# Substitutions in a minibinder for enterobactin synthase component D

The starting design is an 89-residue minibinder that sits against enterobactin synthase component D from Rhodobacterales, using two helices, a loop and part of its sheet. All structures and binding changes here are computational predictions, not observations.

Target: MALDGDPLAELATALERVLPPGVAMAAEDPAAPEGGLFAVEAEAMARAVPARRAEFAAGRRAAHRAMARLGLAPAPVAMGPDRVPVWPRGLIGSISHCEGACVALVARMADMQAVAVDLEPDADLPDDLLPVVCSPAERAWLRDLAPARTGRMARLIFSVKECVYKLQYPLTGKIMEFSDVEVEIDLSHQRFSARLAAHDTKHAPPWTLAGRFGQAGGVMFCLSFAR

Starting design: MEIKFTFDHTDDFSAMRFAYYVAEVLEQPTGPDTPATISGFRFNPDDSATVTLRIKSPKDTRIDPDELRDLAKKLAKLMNIKITAVPVD

Computed backbone of the complex, before any changes:
């Protein structure tokens, strides 16, 4: 039985409950000692400051463990010219971290076209960022909520936009702004949908993406995938 | 007017995406006649990135440069990006 005060284990358990079939996950402490990098991974961080190297190493360790949980030998996750992960052939994945937690998802390309996770502190969005992050329609929805919930739900909208950005970027290569994404939240079922601006993309997958969200271990999370 | 940011880069985010977000903030306060654009971008060898934003019409800019720096720092913190922001001009 998991005991109180292990936030990383609580987060991992919560994420495992909502993972789609075929997706493996592992969680790592970004404060754990460095190590476990393949040579090509370590070379990518050769000039990076120590805090960046530790964070990078935690993400790659989580990815390697997720591969093992999928029944695969760990393999390098290189850094591409745009600084995003390059997954081994036949695999896709997503890495996210915040203070105290790092999570990696891995799936076979035969089972999923894309998967993404976003981790955020379970905390309010700063008020003056509300117009930056949230559309007029999203702000109208937030105004219909109890005032105590507005900042937290605005943070959730931010996390959804981060998550769907990470989901689409490996497919399209498109950099997207907050205003390119319109989010709808279903609080009753802990689900979201996001509509992406199709006119900005020449390699368009379906432009309505969906996912799940939750909170555990002091962390807010979003998960999205495309089959 | 130009504003230059240097960032640590992470696996979950790109400095170019941050630059578009900051430019979007600039467009909203300055209106359609004072666009903000990305005028420079590079990845640095230490896995950081440098972005330069150009604000075309400084006389009608409604954004205080200190206010912009504060918003950029808040946005960077939200996005888990460490930032050194230096206004230029």
């Amino acid at each position: 039985m998991a005991l109180d005060g292990d936030p990383l284990a609580e987060l991992a358990t919560a994420l495992e409950r909502v993972l789609p079939p075929g997706v493996a996950m592992a969680a790592e402490d970004p404060a754990a000692p460095e190590g476990g990098l393949f040579a090509v991974e370590a070379e990518a961080m050769a000039r990076a400051v120590p805090a960046r190297r530790a964070e990078f190493a935690a993400g790659r360790r989580a990815a390697h463990r997720a591969m093992a949980r999928l029944g695969l030998a760990p393999a390098p996750v290189a850094m591409g010219p745009d600084r995003v992960p390059v997954w081994p052939r036949g695999l896709i994945g997503s890495i996210s971290h915040c203070e105290g937690a790092c999570v990696a998802l891995v799936a076979r390309m035969a089972d999923m076209q894309a998967v993404a996770v976003d981790l955020e502190p379970d905390a309010d969005l700063p008020d003056d960022l509300l117009p930056v992050v949230c559309s007029p329609a999203e702000r109208a929805w937030l105004r219909d909520l109890a005032p105590a919930r507005t900042g937290r739900m605005a943070r959730l909208i931010f996390s959804v936009k981060e998550c769907v950005y990470k989901l689409q970027y490996p497919l399209t290569g498109k950099i997207m702004e907050f205003s390119d994404v319109e989010v709808e939240i279903d609080l009753s079922h802990q689900r979201f949908s996001a509509r992406l601006a199709a006119h900005d993309t020449k390699h368009a997958p379906p432009w309505t993406l969906a996912g799940r969200f939750g909170q555990a271990g002091g962390v807010m999370f979003c998960l999205s995938f495309a089959r | 007017m130009e504003i230059k940011f240097t960032f640590d880069h992470t696996d979950d985010f790109s400095a170019m995406r941050f630059a578009y977000y900051v430019a979007e903030v600039l467009e909203q306060p300055t209106g359609p006649d004072t666009p903000a654009t990305i005028s420079g971008f590079r990845f640095n060898p230490d896995d950081s990135a440098t972005v330069t934003l150009r604000i075309k019409s400084p006389k009608d800019t409604r954004i205080d440069p200190d206010e912009l720096r504060d918003l950029a720092k808040k946005l960077a913190k939200l996005m888990n990006i460490k930032i050194t922001a230096v206004p230029v001009d």

In the binder's loop, Asp11 forms salt bridges with target Arg52 and Arg60. Nearby, binder Asp47 pairs with target Arg52 and Arg83. The first helix lies along target Tyr165, Ile175 and Phe178, while the second rests Leu78 against target Leu125, Leu129 and Phe158. Each trial is compared with the best design so far, the parent sequence.

1. What does R17Q do to binding? It greatly enhances predicted binding and is kept. On the first helix, Arg17 forms a salt bridge with target Glu162. Gln17 gives that up, stays against target Tyr165, touches Ile175 and hydrogen-bonds to the Met176 backbone. Binder Ser14 also gains a hydrogen bond to target Tyr165. The shorter, neutral amide seems to fit better.

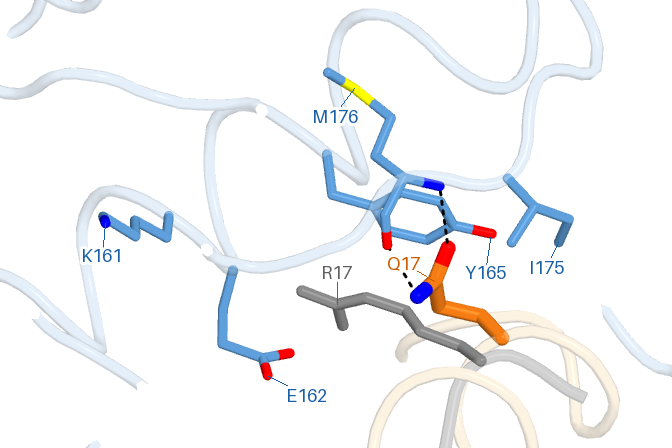
R17Q, with the old side chain gray, the new one orange, and target residues including Glu162, Tyr165 and Met176 blue. Each close-up shows one of several predicted models, with close polar atoms joined by dashes; a bond that most other predictions lack is treated as absent in the text.

2. Would S14F with P29E leave binding unaffected? No, predicted binding drops sharply. Binder Ser14 normally contacts target Tyr165 and Tyr169, while Pro29, at the same helix's far end, has no steady partner. The variant has no reliable placement, so contacts cannot apportion blame.

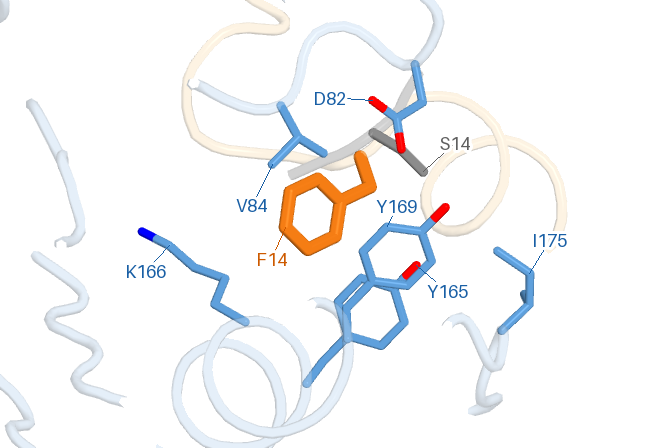
S14F beside target Tyr165, Lys166 and Tyr169.

3. Would H9Y, A15Q and L71T be preferred over the parent sequence? No, the parent is predicted to bind far better. Loop residue 9 moves from target Arg83 to Arg52, while helix positions 15 and 71 only graze the target. Indirect losses may matter: binder Asp11 lets go of target Arg52, and Ser14 loses its bond to target Tyr165.

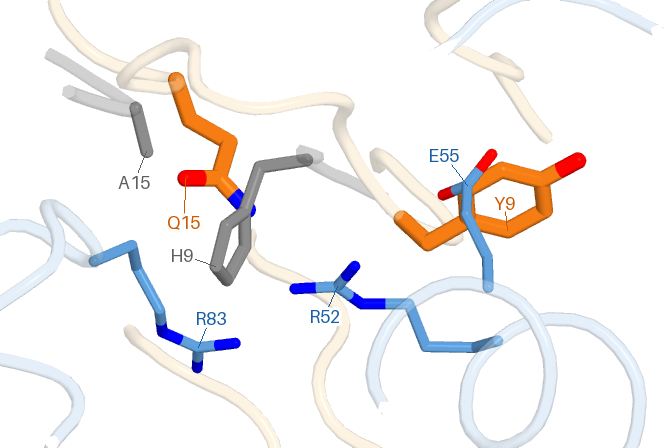
H9Y and A15Q with target Arg52, Glu55 and Arg83.

4. Are D12E, F13D and G40S an upgrade or a downgrade? A predicted upgrade, and all are carried forward. In the loop, the longer Glu12 forms a salt bridge with target Lys166 and a hydrogen bond with Ser96. Binder Asp13 still touches target Tyr165, Ser40 makes no steady contact, and Tyr21 gains a hydrogen bond to target Glu162. Extra reach may help, but no substitution is isolated.

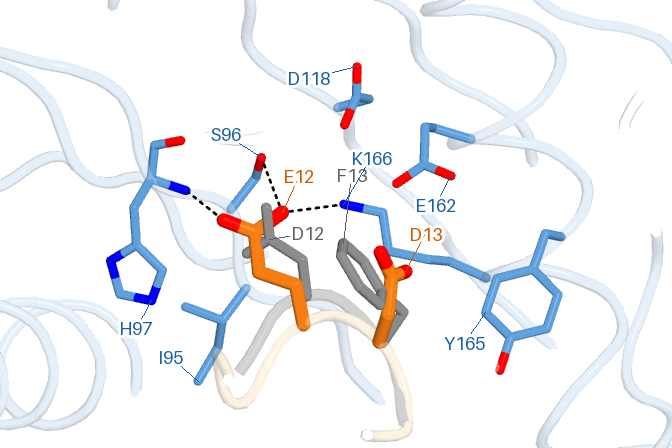
D12E and F13D with target Ser96, His97, Tyr165 and Lys166.

5. Which way does affinity move with Y21V and P45D? Steeply downward in the prediction, with no dependable bound arrangement. Binder Tyr21 bonds to target Glu162 and leans on Glu177 and Phe178, which valine is probably too short to reproduce. Loop residue Pro45 only brushes target Arg47, though its replacement could contribute.

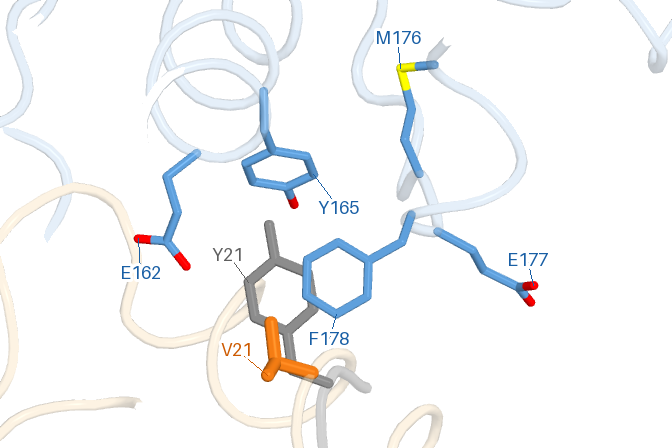
Y21V with target Glu162, Glu177 and Phe178.

6. Do D8G, Y21M and L78P favour or disfavour binding? They strongly disfavour it in the model, leaving the binder's position uncertain. Binder Asp8 is peripheral, but Tyr21 loses its ring and hydroxyl. Proline may both distort the second helix and remove Leu78's hydrophobic contact with target Leu125, Leu129 and Phe158.

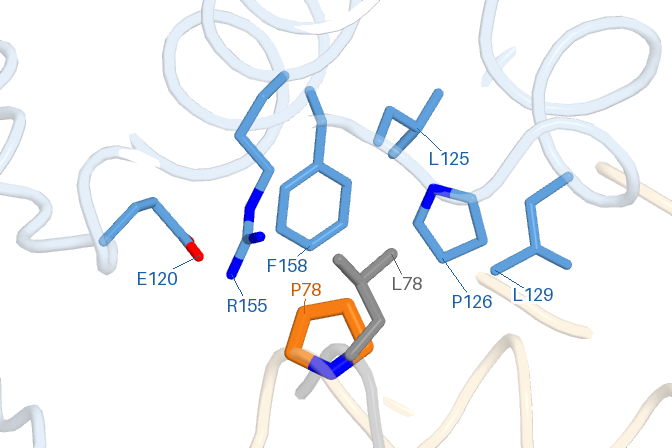
L78P, overlaid on the parent's pose, with target Leu125, Leu129 and Phe158.

7. What do H9S and T10F do to binding? They severely impair predicted binding. Binder His9 contacts target Arg52 and Arg83, whereas Ser9 bonds to target Glu55. Binder Phe10, like the threonine, only skims the surface. Binder Asp11 gains target Lys166 but loses Arg60, suggesting an unhelpful loop rearrangement.

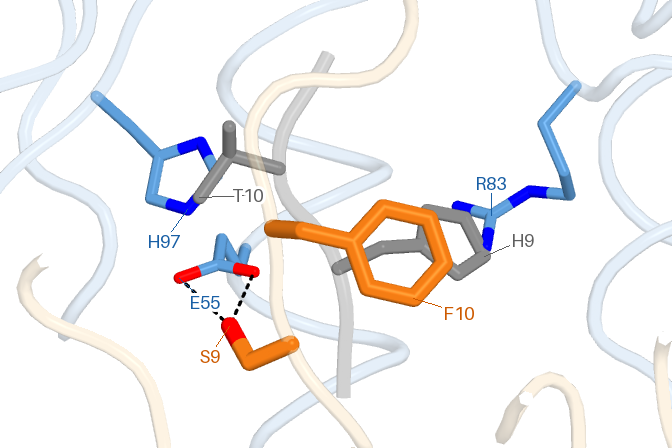
H9S and T10F, with the parent overlaid on the new pose, near target Glu55, Arg83 and His97.

8. Is binding indifferent to D11E with M79K? No, it is predicted to fall a long way. Binder Glu11 keeps target Arg60 and adds Arg52, but loses the hydrogen bond to His97. On the second helix, Lys79 keeps target Phe158 and pairs with Glu162. Placing a charge beside a hydrophobic patch may cost more than the new salt bridges return.

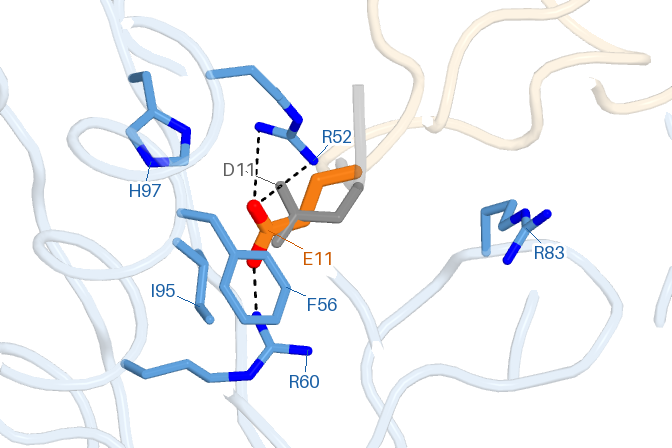
D11E with target Arg52, Arg60 and His97.

9. Would Y21F be preferred over the parent sequence? No, the parent is expected to bind far better. Only the hydroxyl that bonds to target Glu162 is removed, yet the binder can no longer be placed reliably. That hydrogen bond appears important, consistent with the valine and methionine variants.

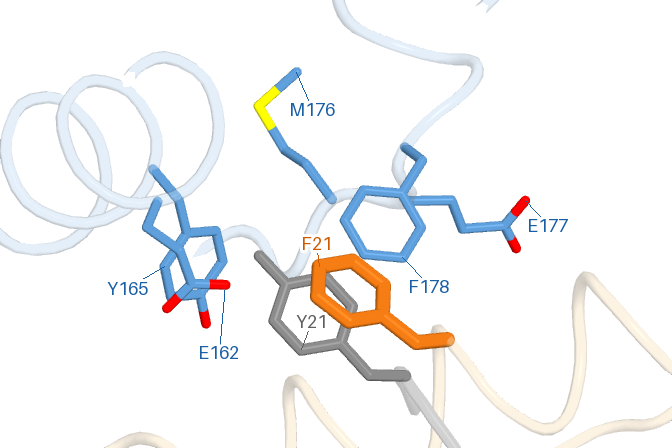
Y21F with target Glu162, Tyr165 and Phe178.

10. Is H9D with F43D an upgrade or a downgrade? A large predicted downgrade. Loop residue Asp9 pairs with target Arg52, and strand residue Asp43 replaces aromatic contact with target Arg83 by a salt bridge. However, the binder shifts, separating its Asp11 from target Arg60 and its Glu12 from target Ser96. Matching nearby charges apparently does not compensate.

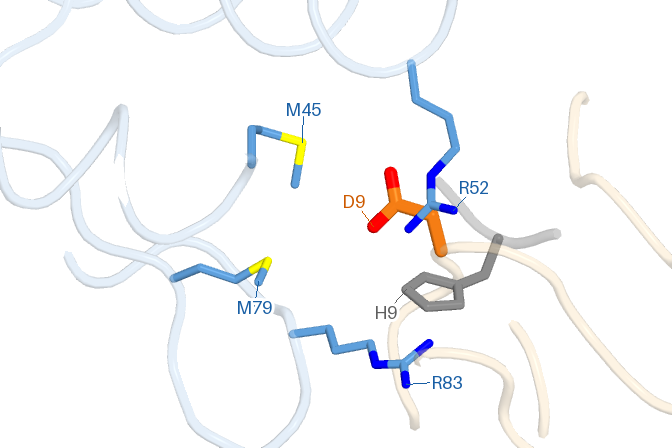
H9D with target Met45, Arg52 and Arg83.

11. Where does affinity go with E12K and L75F? Far downward, as computed. Binder Lys12 abandons target Ser96, His97 and Lys166 for Asp82, and the binder shifts. The charge reversal plausibly suits this largely basic region poorly. On the second helix, Phe75 keeps target Phe178 and adds Leu129, but its separate effect is unknown.

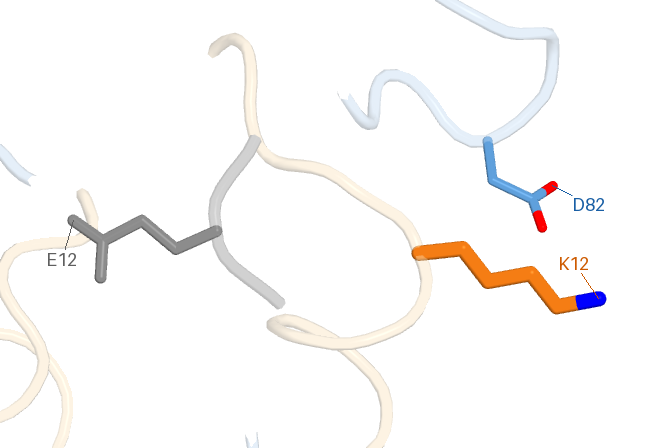
E12K, with the parent overlaid on the new pose, beside target Asp82.

12. Does S14F alone favour or disfavour binding? It strongly disfavours predicted binding, and no trustworthy complex emerges. Phenylalanine cannot make serine's hydrogen bond to target Tyr165, and its ring may be too bulky here. This could account for trial 2 without involving P29E.

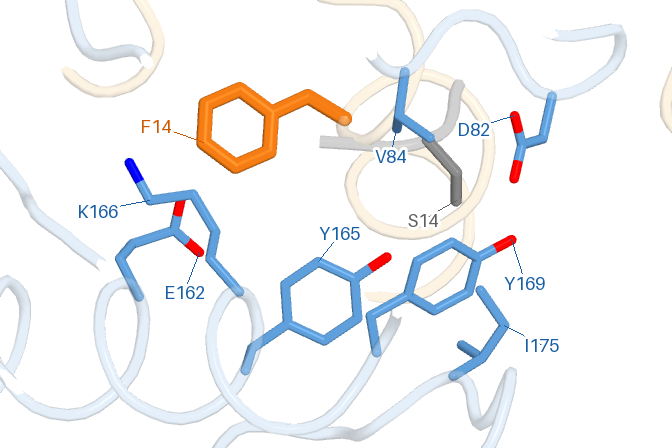
S14F, overlaid on the parent's pose, with target Glu162, Tyr165 and Tyr169.

13. What do T10F and P29E do to binding? They enhance predicted binding, and both join the parent sequence. Binder Phe10 settles against target Arg83, which threonine only grazed, while Glu29 approaches the like-charged target Asp128, hardly an obvious benefit. The binder shifts and its loop acids trade partners: Asp11 takes target Ser96 and Lys166, and Glu12 takes target Arg52 and Arg60. Binder His9 gains a bond to target Glu55. Both substitutions appeared in losing variants, so context seems to matter.

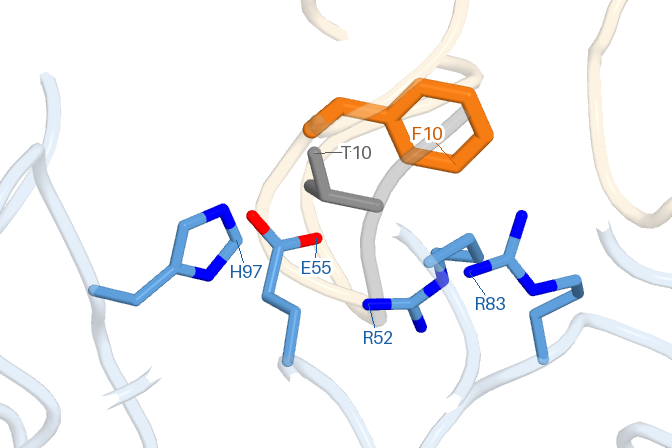
T10F with target Arg52, Glu55, Arg83 and His97.

14. Would F10Y, E12D and Q28L leave binding as it is? No, modelled binding drops heavily. Binder Tyr10 moves from target Arg83 to Ala51, Arg52 and Glu55, and binder His9 loses its hold on that glutamate. The shorter Asp12 keeps target Arg52 but loses Arg60, Phe56 and Pro85. Helix residue 28 touches target Val132 either way, making the loop the likelier cause.

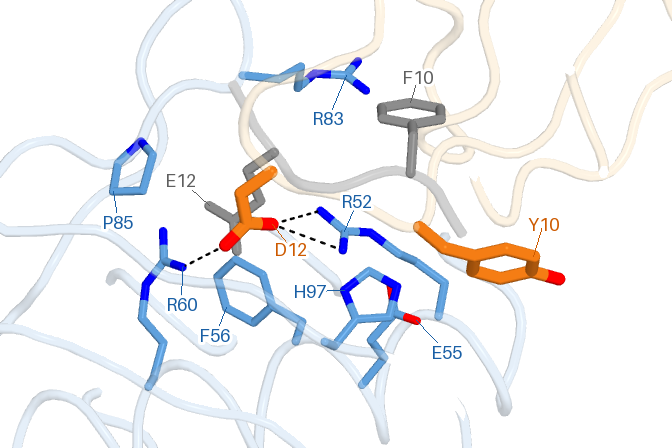
E12D and F10Y with target Arg52, Glu55, Arg60 and Arg83.

15. Would S14F with L71F be preferred over the parent sequence? No, the parent binds far better in the prediction. Binder Ser14 now hydrogen-bonds to target Glu162. Phe14 instead presses against target Glu162, Tyr165 and Lys166, and binder Tyr21 loses its own bond to Glu162. Position 71, on the second helix, has no steady contact before or after.

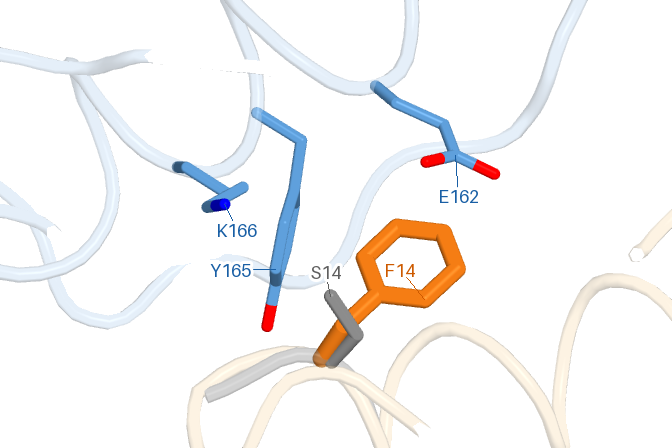
S14F with target Glu162, Tyr165 and Lys166.

16. Is S14F by itself an upgrade or a downgrade on this parent sequence? A large predicted downgrade, so L71F is not needed for the loss. The ring again replaces serine's hydrogen bond, while binder Phe18 and Tyr21 lose their interactions with target Glu162. Bulk here seems to disrupt the network around that glutamate.

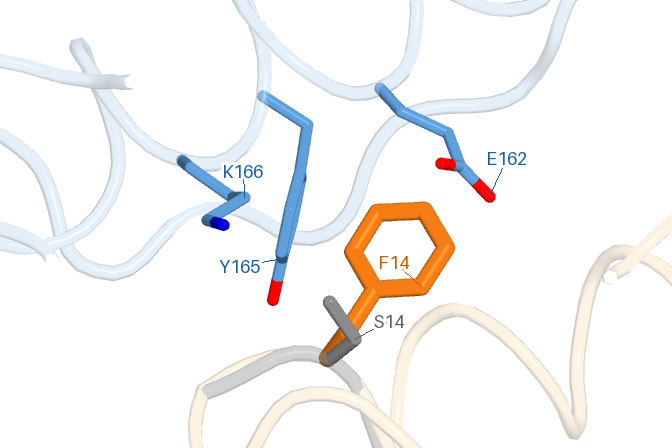
S14F alone, beside target Glu162, Tyr165 and Lys166.

17. Which direction does affinity take with H9K, Q17Y and K74W? Sharply downward in the model, with no credible bound position. Each replaces an engaged binder residue: His9 bonds to target Glu55, Gln17 to the target's Met176 backbone, and Lys74, on the second helix, pairs with target Asp128. Any of these changes could be responsible.

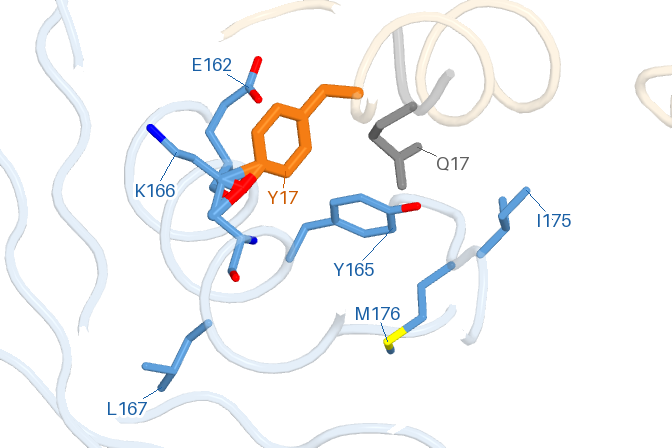
Q17Y with target Tyr165, Ile175 and Met176.

The best design is the one from trial 13, carrying T10F, D12E, F13D, R17Q, P29E and G40S. It is predicted to bind far better than the start, through a confidently modelled interface.

Final design: MEIKFTFDHFDEDSAMQFAYYVAEVLEQETGPDTPATISSFRFNPDDSATVTLRIKSPKDTRIDPDELRDLAKKLAKLMNIKITAVPVD

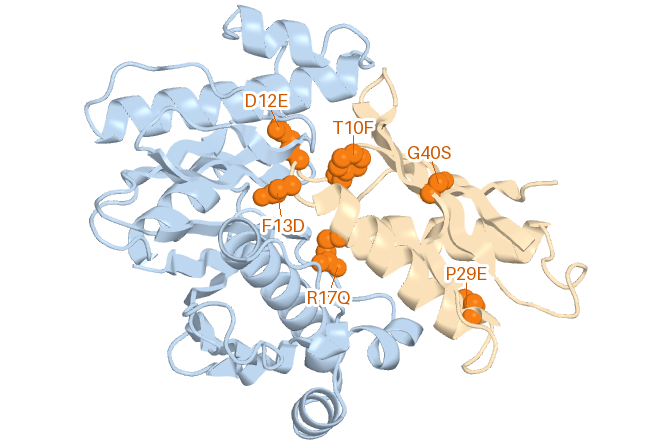
The final complex, with the target pale blue, the binder pale orange, and side chains that differ from the start as orange spheres.

The predictions favour a binder whose first helix satisfies the polar groups around target Glu162 and Tyr165. That means a small serine at 14, a neutral glutamine at 17 and a tyrosine, hydroxyl included, at 21. These preferences have the firmest support, because single substitutions test them.

In the loop, where the evidence comes from combined substitutions, the predictions favour His9 beside target Glu55 and Phe10 against target Arg83. They also favour a short acid at 11 facing target Lys166 and a longer one at 12 reaching target Arg52 and Arg60. Elsewhere, the best design retains hydrophobic Leu78 against target Leu125, Leu129 and Phe158, Lys74 opposite target Asp128, and Phe43 and Asp47 by target Arg83.

The changes to avoid, on these predictions, are a bulky ring at binder position 14 and loss of the hydroxyl at 21, and more tentatively a positive charge at 12 or proline at 78. An added salt bridge is a poor guide by itself: several losing variants gain one, while R17Q gives one up and fares far better.